# Side-chain choices in a minibinder for archaeal ribosomal protein S3Ae

An arginine on a β-strand marks the middle of this site on the archaeal 30S ribosomal protein S3Ae. A helix and a loop lead into its strand, and further strands and another helix lie alongside.

Target sequence: MAKAVIQKNWYEIQAPDIFNVDSITETPAEKDSQVQGRRVKESLNEVMDDTDKYYVDVSMRVTEVEGNKAFAEIDGMECSSEFVSRMIRKRSDRFDLVHDVTTEDDREVRVKIVGGTLKKTSSATLNAVRNELEDILDEKASEQMYNEFMENIFLDKVQEDLRDKANEIYPFRELEIRKTELKE

The binder is a 65-residue miniprotein that meets the site with two helices.

Starting sequence: MTEEEKEEAFWALFQEFDRQFDEAEAAYDQMVAETGDKEEAYKAFNERYDVMFDDFQARFAEIFS

Predicted complex (target, then binder):
Amino acid sequence: MAKAVIQKNWYEIQAPDIFNVDSITETPAEKDSQVQGRRVKESLNEVMDDTDKYYVDVSMRVTEVEGNKAFAEIDGMECSSEFVSRMIRKRSDRFDLVHDVTTEDDREVRVKIVGGTLKKTSSATLNAVRNELEDILDEKASEQMYNEFMENIFLDKVQEDLRDKANEIYPFRELEIRKTELKE
Amino acid sequence: MTEEEKEEAFWALFQEFDRQFDEAEAAYDQMVAETGDKEEAYKAFNERYDVMFDDFQARFAEIFS
């Protein structure tokens, strides 16, 4: 039998428009259909200027292929476990929130928040904070397209509003969006 | 415990909590898929989270007692 020869093409993965780079990386495949749905993870600092978020990785997924170019959309972001673990302090309370929001363009995003209060507090206080942050997340997501919502997360603008609201109820040392996941 | 032993115990506790959180999220997703009722699924998730949180806080305090 003749030995099969595998030919591979190189595809250039293109960054979403909100990033400061045109191309992220290259990926080899025999055909376009093998590239569709491929995932890429990059440090936020590699794809976006003016962030100090060394602890954030961005996940992306190829959604469209044209010629040798593969176009990606943002699939989510995540803070490193080491960064998150340092928010948890002996003399404060850990705060967690997970909330699913829907953006203006009808994309469903799971948002996970972690934080630490300045001092110990009651469950009732933490629940009051959760309720207010859920409302703010719903409002902000509904007023923005998905890519705009994610850009504002990368630029810390969503988190600034979350921190402002939380601190009106009880002081926090830290409050961060630790992860987002595009559900649909 | 030495400071090193406390940090190792904390790291293990932190990673276990994250795993339990992932399991709670998966259970939420399954309930939504089965029932279509996001409000009931979120209520169940929060009840489960409250148990996880209390356990975490107790074990965290024990490590640093």
């Amino acid at each position: 039998m003749a030995k099969a020869v595998i030919q591979k093409n190189w595809y250039e993965i293109q960054a979403p428009d909100i990033f400061n780079v045109d191309s992220i990386t290259e990926t080899p495949a025999e055909k376009d259909s093998q590239v569709q749905g491929r995932r890429v993870k990059e440090s936020l600092n590699e794809v976006m200027d003016d962030t100090d978020k060394y602890y954030v990785d961005v996940s992306m997924r190829v959604t469209e292929v044209e010629g040798n170019k593969a176009f990606a959309e943002i699939d989510g972001m995540e803070c490193s476990s080491e960064f998150v673990s340092r928010m948890i302090r002996k003399r404060s309370d850990r705060f967690d929130l997970v909330h699913d929001v829907t953006t203006e363009d009808d994309r469903e995003v799971r948002v996970k928040i972690v934080g630490g209060t300045l001092k110990k507090t009651s469950s009732a206080t933490l629940n009051a904070v959760r309720n207010e942050l859920e409302d703010i997340l719903d409002e902000k997501a509904s007023e923005q397209m998905y890519n705009e919502f994610m850009e504002n997360i990368f630029l810390d603008k969503v988190q600034e509003d979350l921190r402002d609201k939380a601190n009106e109820i009880y002081p926090f040392r830290e409050l961060e969006i630790r992860k987002t996941e595009l559900k649909e | 415990m030495t400071e090193e032993e406390k940090e190792e115990a904390f790291w293990a506790l932190f990673q276990e909590f994250d795993r339990q959180f992932d399991e709670a999220e998966a259970a939420y997703d399954q309930m939504v898929a089965e029932t279509g009722d996001k409000e009931e699924a979120y209520k169940a998730f929060n009840e489960r989270y409250d148990v996880m949180f209390d356990d975490f806080q107790a074990r965290f305090a024990e490590i640093f007692s």

All structures and outcomes here are computed rather than measured, so real binding may differ. Each mutant is compared with the baseline, the best design up to that point.

## 1. Tryptophan 11 to glutamine

What happens when tryptophan 11, in the binder's first helix, changes to glutamine?

Predicted affinity decreases, and the starting design remains the baseline. Trp11 lays its broad ring against Ser81, Glu82 and Ser85 on a target helix. Glutamine cannot be placed reliably, so its contacts are unknown, but losing the aromatic surface is a plausible cause.

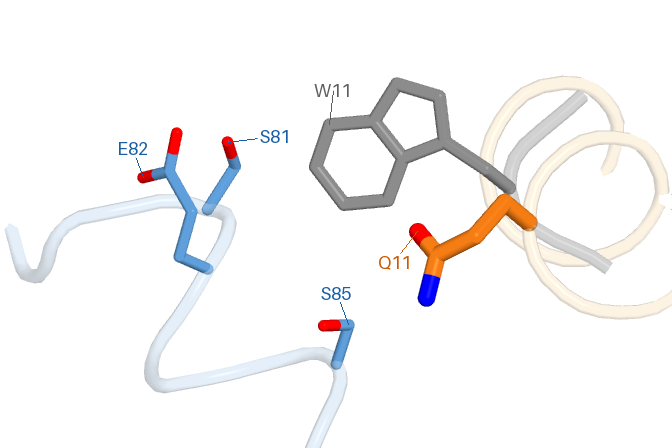
Tryptophan 11 to glutamine, with the old side chain in gray, the new one in orange and target Ser81, Glu82 and Ser85 in blue. Throughout, dashed lines are the polar contacts of just the one model drawn; a bond that most other predictions lack is treated as absent in the text.

## 2. Phenylalanine 60 to lysine

How does the binder fare with phenylalanine 60 changed to lysine in its second helix?

Predicted affinity is far higher, and this mutant becomes the baseline. Phe60 rests against target Ile88, Arg89 and Lys90, where a helix gives way to a loop. Lysine still touches Arg89 and adds hydrogen bonds to the backbone of Ile88, Lys90 and Ser92. The end of a helix exposes carbonyl oxygens, and the gain probably comes from an ammonium group satisfying them as a phenyl ring cannot.

Target Arg89 also gains a salt bridge with binder Glu7 and contact with binder Phe10. Binder Phe53 now reaches target Asp93, while binder Lys38 loses its salt bridge to target Glu108.

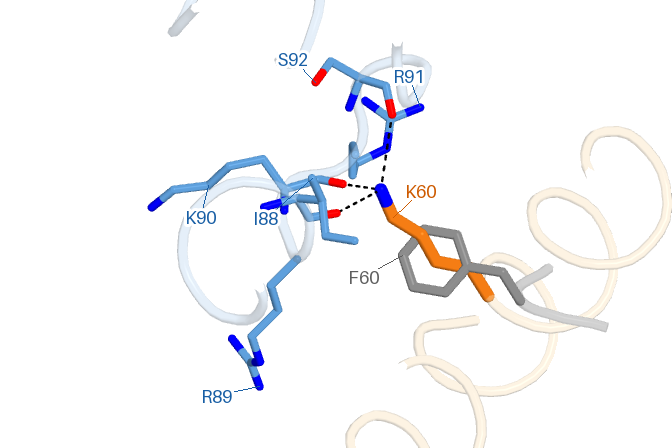
Phenylalanine 60 to lysine, with target Ile88, Arg89, Lys90, Arg91 and Ser92.

## 3. Phenylalanine 53 to asparagine

What follows from changing phenylalanine 53 to asparagine, two turns earlier in the same helix?

The mutation is predicted to boost binding and is carried forward. Phe53 lies against target Asp93, Arg94 and Leu126, whereas asparagine hydrogen-bonds to the backbone of Arg94. A small amide seems to suit this exposed strand better than a bulky ring.

Binder Tyr49 gains a hydrogen bond to the same strand's backbone at Asp96, and binder Tyr42 and Gln57 settle against target Glu134 and Asp93, respectively. The improvement comes even though binder Phe14 parts from target Ile88, and binder Phe21 and Asp22 from target Lys112.

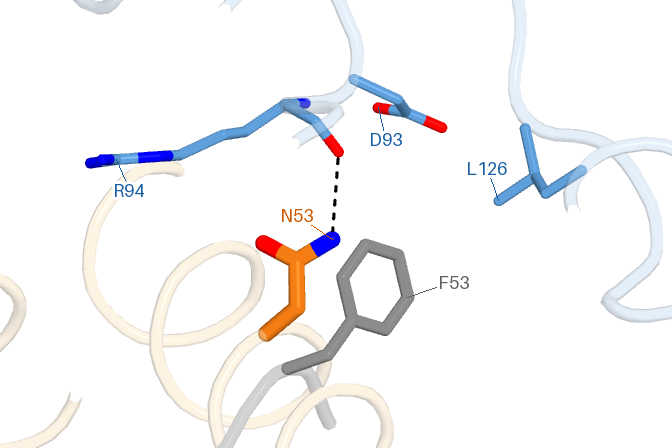
Phenylalanine 53 to asparagine, beside target Asp93, Arg94 and Leu126.

## 4. Tyrosine 42 to lysine

What is the effect of changing tyrosine 42 to lysine, early in the binder's second helix?

Predicted affinity is about the same, so the baseline keeps tyrosine. Tyr42 touches and hydrogen-bonds to target Glu134. Lysine stays against that glutamate, forms a salt bridge with it and hydrogen-bonds to target His99. Binder Phe45 also meets target Val98, and binder Asp50 pairs with target Arg130. These additions bring no clear benefit, perhaps because water competes for exposed charges.

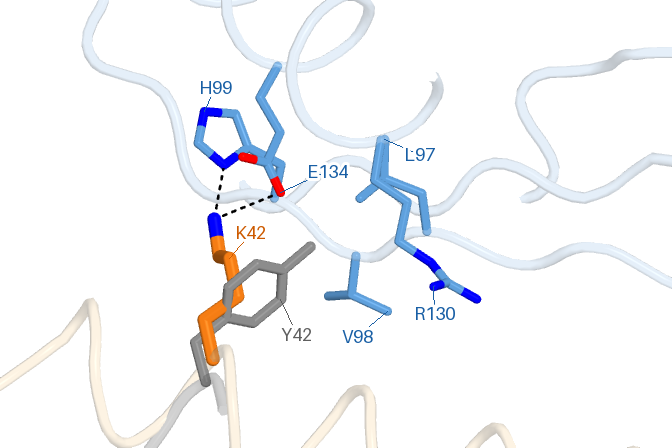
Tyrosine 42 to lysine, with target Val98, His99, Arg130 and Glu134.

## 5. Lysine 60 to isoleucine

How does changing the binder's lysine 60 to isoleucine affect the design?

This mutant underperforms in silico, and lysine stays. The hydrogen bonds to the backbone of target Ile88, Lys90 and Ser92 disappear, as does the contact with Arg89, leaving only a glancing touch on Ile88. Isoleucine is shorter and has no side-chain donor, which likely explains the drop.

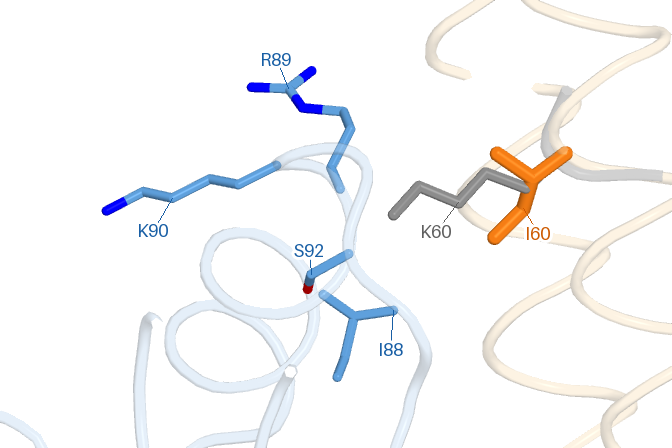
Lysine 60 to isoleucine, near target Ile88, Arg89, Lys90 and Ser92.

## 6. Asparagine 46 to tyrosine

What comes of changing asparagine 46 to tyrosine in the binder's second helix?

The predicted effect is positive, making this mutant the baseline. Asn46 only grazes target Arg130. Tyrosine leans against that arginine and hydrogen-bonds to the backbone of target Val98, while binder Asp50 gains a hydrogen bond to target Ser123. Reach may be the advantage: the ring meets a target helix while its hydroxyl extends to the strand.

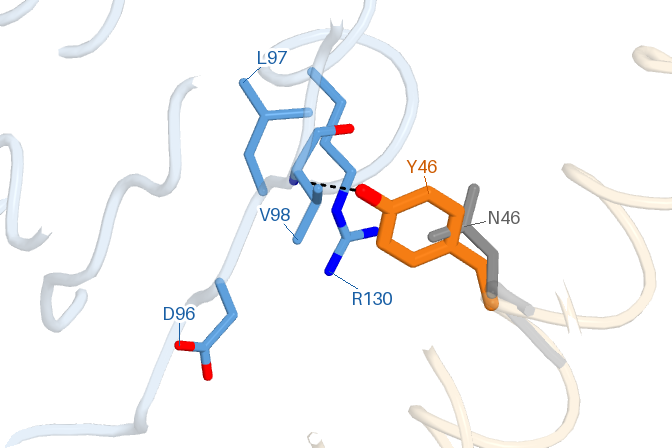
Asparagine 46 to tyrosine, with target Asp96, Leu97, Val98 and Arg130.

## 7. Tyrosine 42 to histidine

Where does a mutant changing the binder's tyrosine 42 to histidine rank?

It performs on a par with the baseline in silico and is not adopted. Histidine preserves the hydrogen bond to target Glu134 but gives up the larger ring's snug contact with it, suggesting that this packing contributes little.

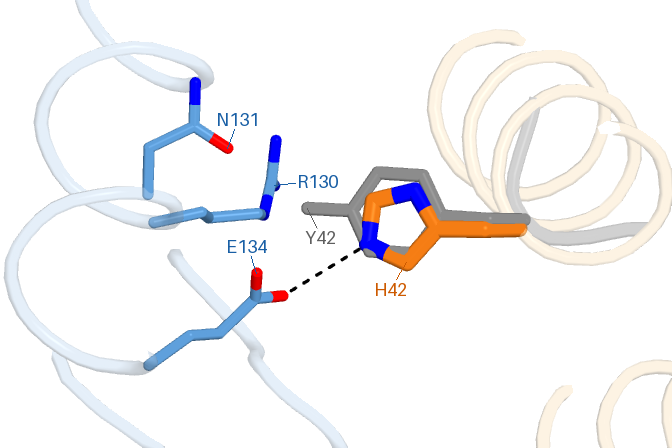
Tyrosine 42 to histidine, beside target Arg130, Asn131 and Glu134.

## 8. Glutamine 57 to tyrosine

What does changing glutamine 57 to tyrosine do in the binder's second helix?

Predicted affinity hardly moves, and glutamine remains. Gln57 sits against target Asp93, whereas tyrosine meets Lys120 in a target loop. Binder Phe14 regains target Ile88, and binder Tyr49 and Asn53 add contacts with target Arg94, but binder Asp50 loses its bond to target Ser123. The gains and losses may roughly cancel.

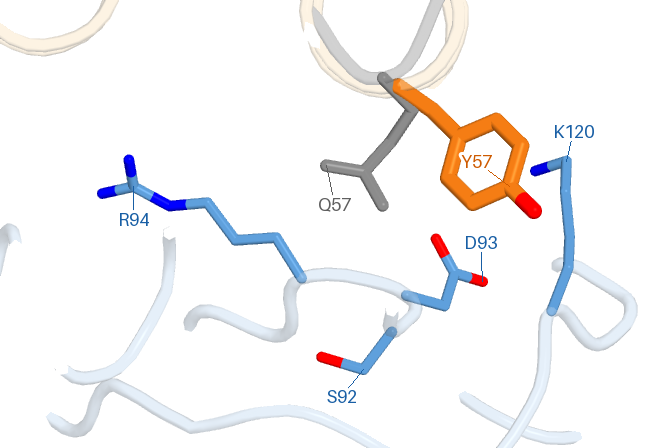
Glutamine 57 to tyrosine, with target Ser92, Asp93, Arg94 and Lys120.

## 9. Phenylalanine 64 to leucine

Near the binder's C-terminus, how does phenylalanine 64 to leucine play out?

The predicted effect is neutral, leaving the baseline unchanged. Either side chain rests against target Arg89, so an aromatic ring appears unnecessary here. That arginine also switches its salt bridge from binder Glu7 to binder Glu3, retaining an acidic partner.

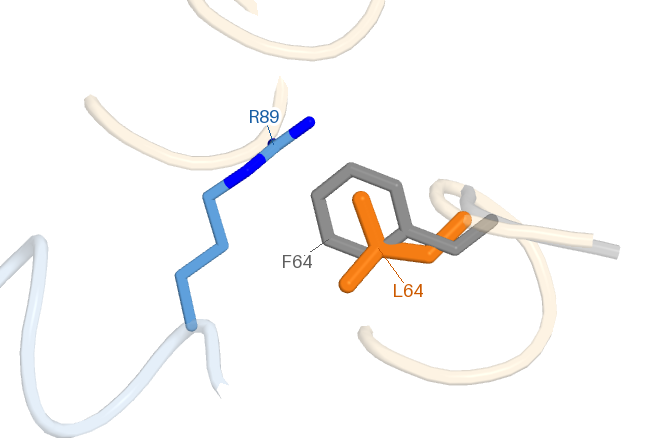
Phenylalanine 64 to leucine, next to target Arg89.

## 10. Tyrosine 42 to lysine, alongside Tyr46

With Tyr46 now one turn away in the binder, how does tyrosine 42 to lysine fare?

Predicted affinity is again similar, and the mutation is set aside. Lysine replaces tyrosine's contacts with a salt bridge to target Glu134 and a hydrogen bond to target His99, and binder Phe45 meets target Val98. With either neighbor, a charge pair seems worth about as much as the neutral hydrogen bond.

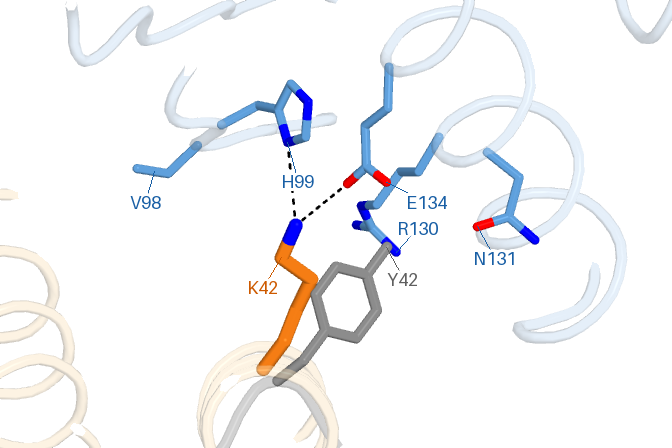
Tyrosine 42 to lysine, among target Val98, His99, Arg130, Asn131 and Glu134.

## 11. Tyrosine 28 to lysine

What results from changing tyrosine 28 to lysine, late in the binder's first helix?

The mutant roughly matches the baseline in silico and is not kept. Tyr28 only brushes target Arg110, and lysine puts a like charge near it. Binder Tyr42 loses its hold on target Glu134, while binder Phe45 gains target Val98. Repulsion carries no evident cost, possibly because a flexible lysine can stay hydrated.

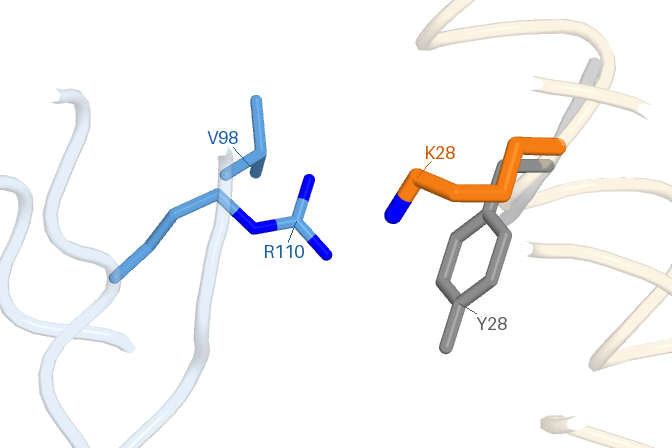
Tyrosine 28 to lysine, with target Val98 and Arg110.

## 12. Lysine 60 to tyrosine

How does the design respond when the binder's lysine 60 changes to tyrosine?

The mutation is predicted to diminish binding, so lysine is retained. Tyrosine lies along target Ile88, Arg89 and Lys90 and hydrogen-bonds to the backbone of Ile88 and Lys90, but misses Ser92. Binder Glu7 and Phe10 lose their contacts with target Arg89, although binder Phe14 regains target Ile88. A neutral hydroxyl probably serves this cluster of carbonyls less well than a charged ammonium group.

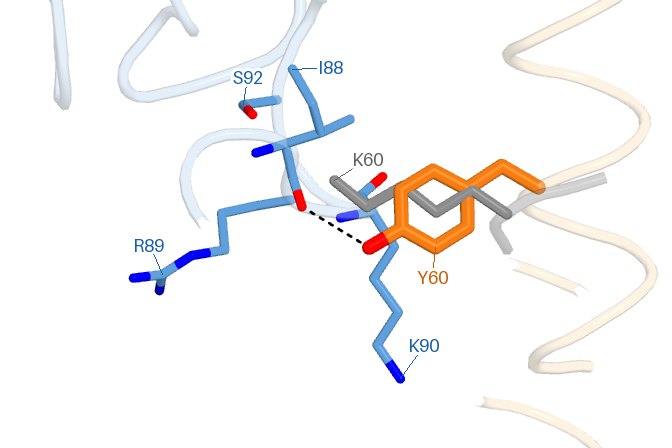
Lysine 60 to tyrosine, beside target Ile88, Arg89, Lys90 and Ser92.

## 13. Glutamine 57 to glutamate

What happens if the binder's glutamine 57 changes to glutamate?

There is little change in predicted affinity, and the baseline stands. Like glutamine, glutamate touches target Asp93, now bringing negative charges together. It also hydrogen-bonds to the backbone of target Arg94, which may offset the repulsion.

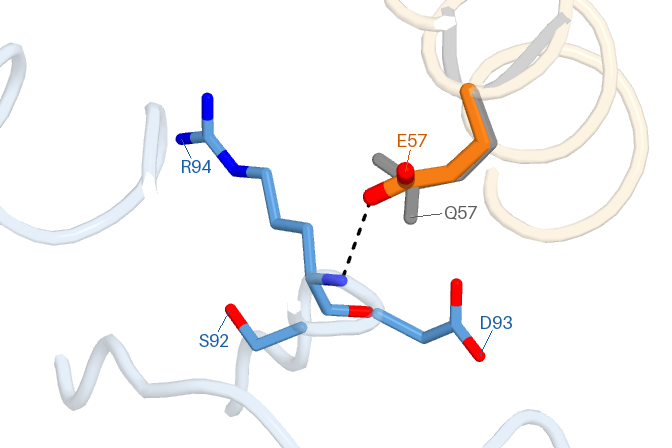
Glutamine 57 to glutamate, with target Ser92, Asp93 and Arg94.

## 14. Tryptophan 11 to tyrosine

Back in the binder's first helix, what does tryptophan 11 to tyrosine bring?

Predicted affinity holds about level, and tryptophan stays. Tyrosine keeps the contact with target Ser85 while giving up Ser81 and Glu82. Set beside the glutamine mutant, this suggests that having an aromatic ring on the target helix matters more than the ring's size.

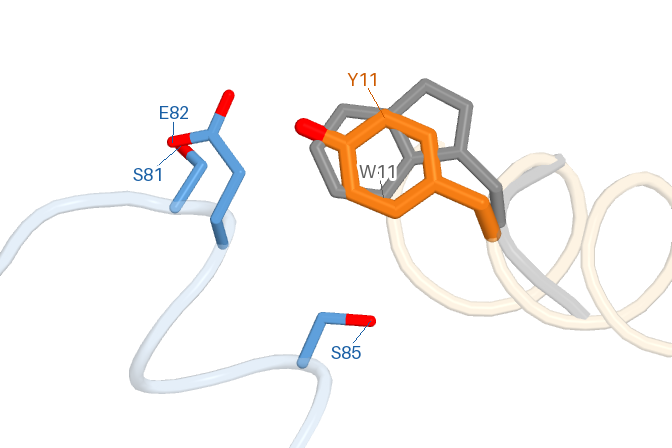
Tryptophan 11 to tyrosine, near target Ser81, Glu82 and Ser85.

## 15. Aspartate 18 to methionine

How does aspartate 18 to methionine, midway along the binder's first helix, turn out?

The predicted effect is negligible, so aspartate remains. Asp18 forms salt bridges with target Arg94 and Arg178, both of which methionine scarcely reaches. The contacts do not explain why losing these charge pairs costs so little.

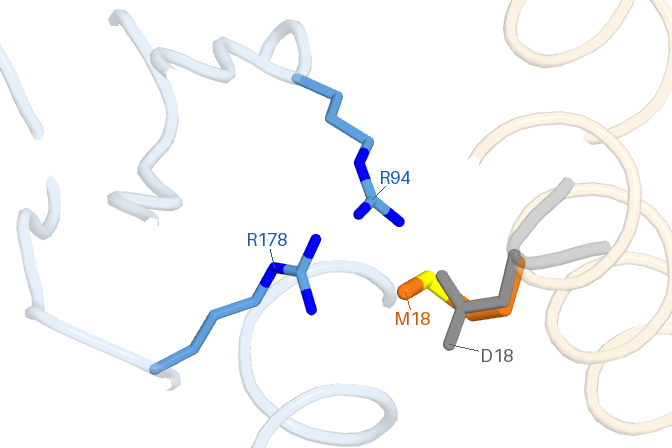
Aspartate 18 to methionine, with target Arg94 and Arg178.

## 16. Tyrosine 28 to phenylalanine

What follows when the binder's tyrosine 28 changes to phenylalanine?

Mutant and baseline are about even in silico, and tyrosine is kept. Either ring only skims target Arg110, so the hydroxyl seems dispensable. As with lysine here, binder Phe45 gains target Val98 and binder Tyr42 separates from target Glu134, with no clear net consequence.

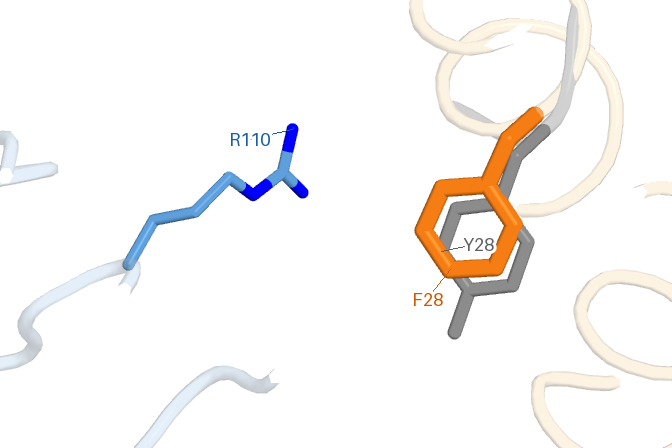
Tyrosine 28 to phenylalanine, next to target Arg110.

## 17. Tyrosine 42 to arginine

What does changing the binder's tyrosine 42 to arginine do?

Predicted affinity is essentially unchanged, and the baseline is retained. Arginine exchanges tyrosine's hydrogen bond and packing at target Glu134 for a salt bridge, and hydrogen-bonds to target Asn131. Tyrosine, histidine, lysine and arginine can all partner this glutamate, which may be why none stands out.

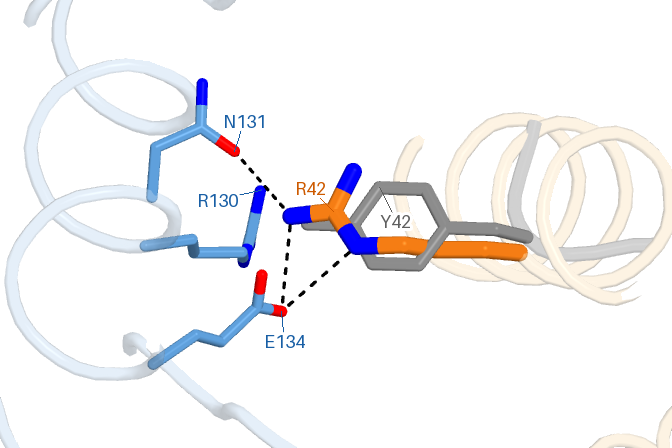
Tyrosine 42 to arginine, beside target Arg130, Asn131 and Glu134.

## The highest-ranked design

The best variant combines phenylalanine 60 to lysine, phenylalanine 53 to asparagine and asparagine 46 to tyrosine. Its predicted affinity is far higher than the starting design's, and its interface is modelled with confidence.

Final sequence: MTEEEKEEAFWALFQEFDRQFDEAEAAYDQMVAETGDKEEAYKAFYERYDVMNDDFQARKAEIFS

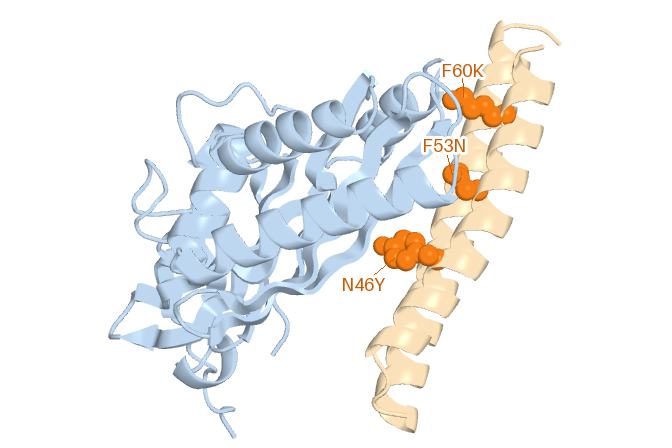
The whole final complex, with the target in pale blue, the binder in pale orange and the changed side chains, Tyr46, Asn53 and Lys60, as orange spheres.

## What this target wants from a binder

The predictions favor side chains that hydrogen-bond to the target's exposed backbone. Foremost is lysine at binder position 60, reaching Ile88, Lys90 and Ser92 where the target helix ends. Along the target strand, they favor a small amide at binder position 53, facing Arg94, and tyrosine at 46, spanning Val98 and the helical Arg130.

Aromatic residues supply much of the remaining modelled interface. Binder position 11 does similarly with tryptophan or tyrosine. Binder Phe10, Phe14, Phe17, Phe21, Tyr49 and Phe56 cover the target's helix and strand, and binder Glu25 and Asp29 pair with target Arg110, though no mutant tests these residues.

Binder positions 18, 28, 42, 57 and 64 tolerate the substitutions tried, and added salt bridges at 42 bring no predicted gain. The choices the predictions disfavor are glutamine at 11, phenylalanine at 53, the short asparagine at 46, and phenylalanine, isoleucine or tyrosine in place of lysine at 60.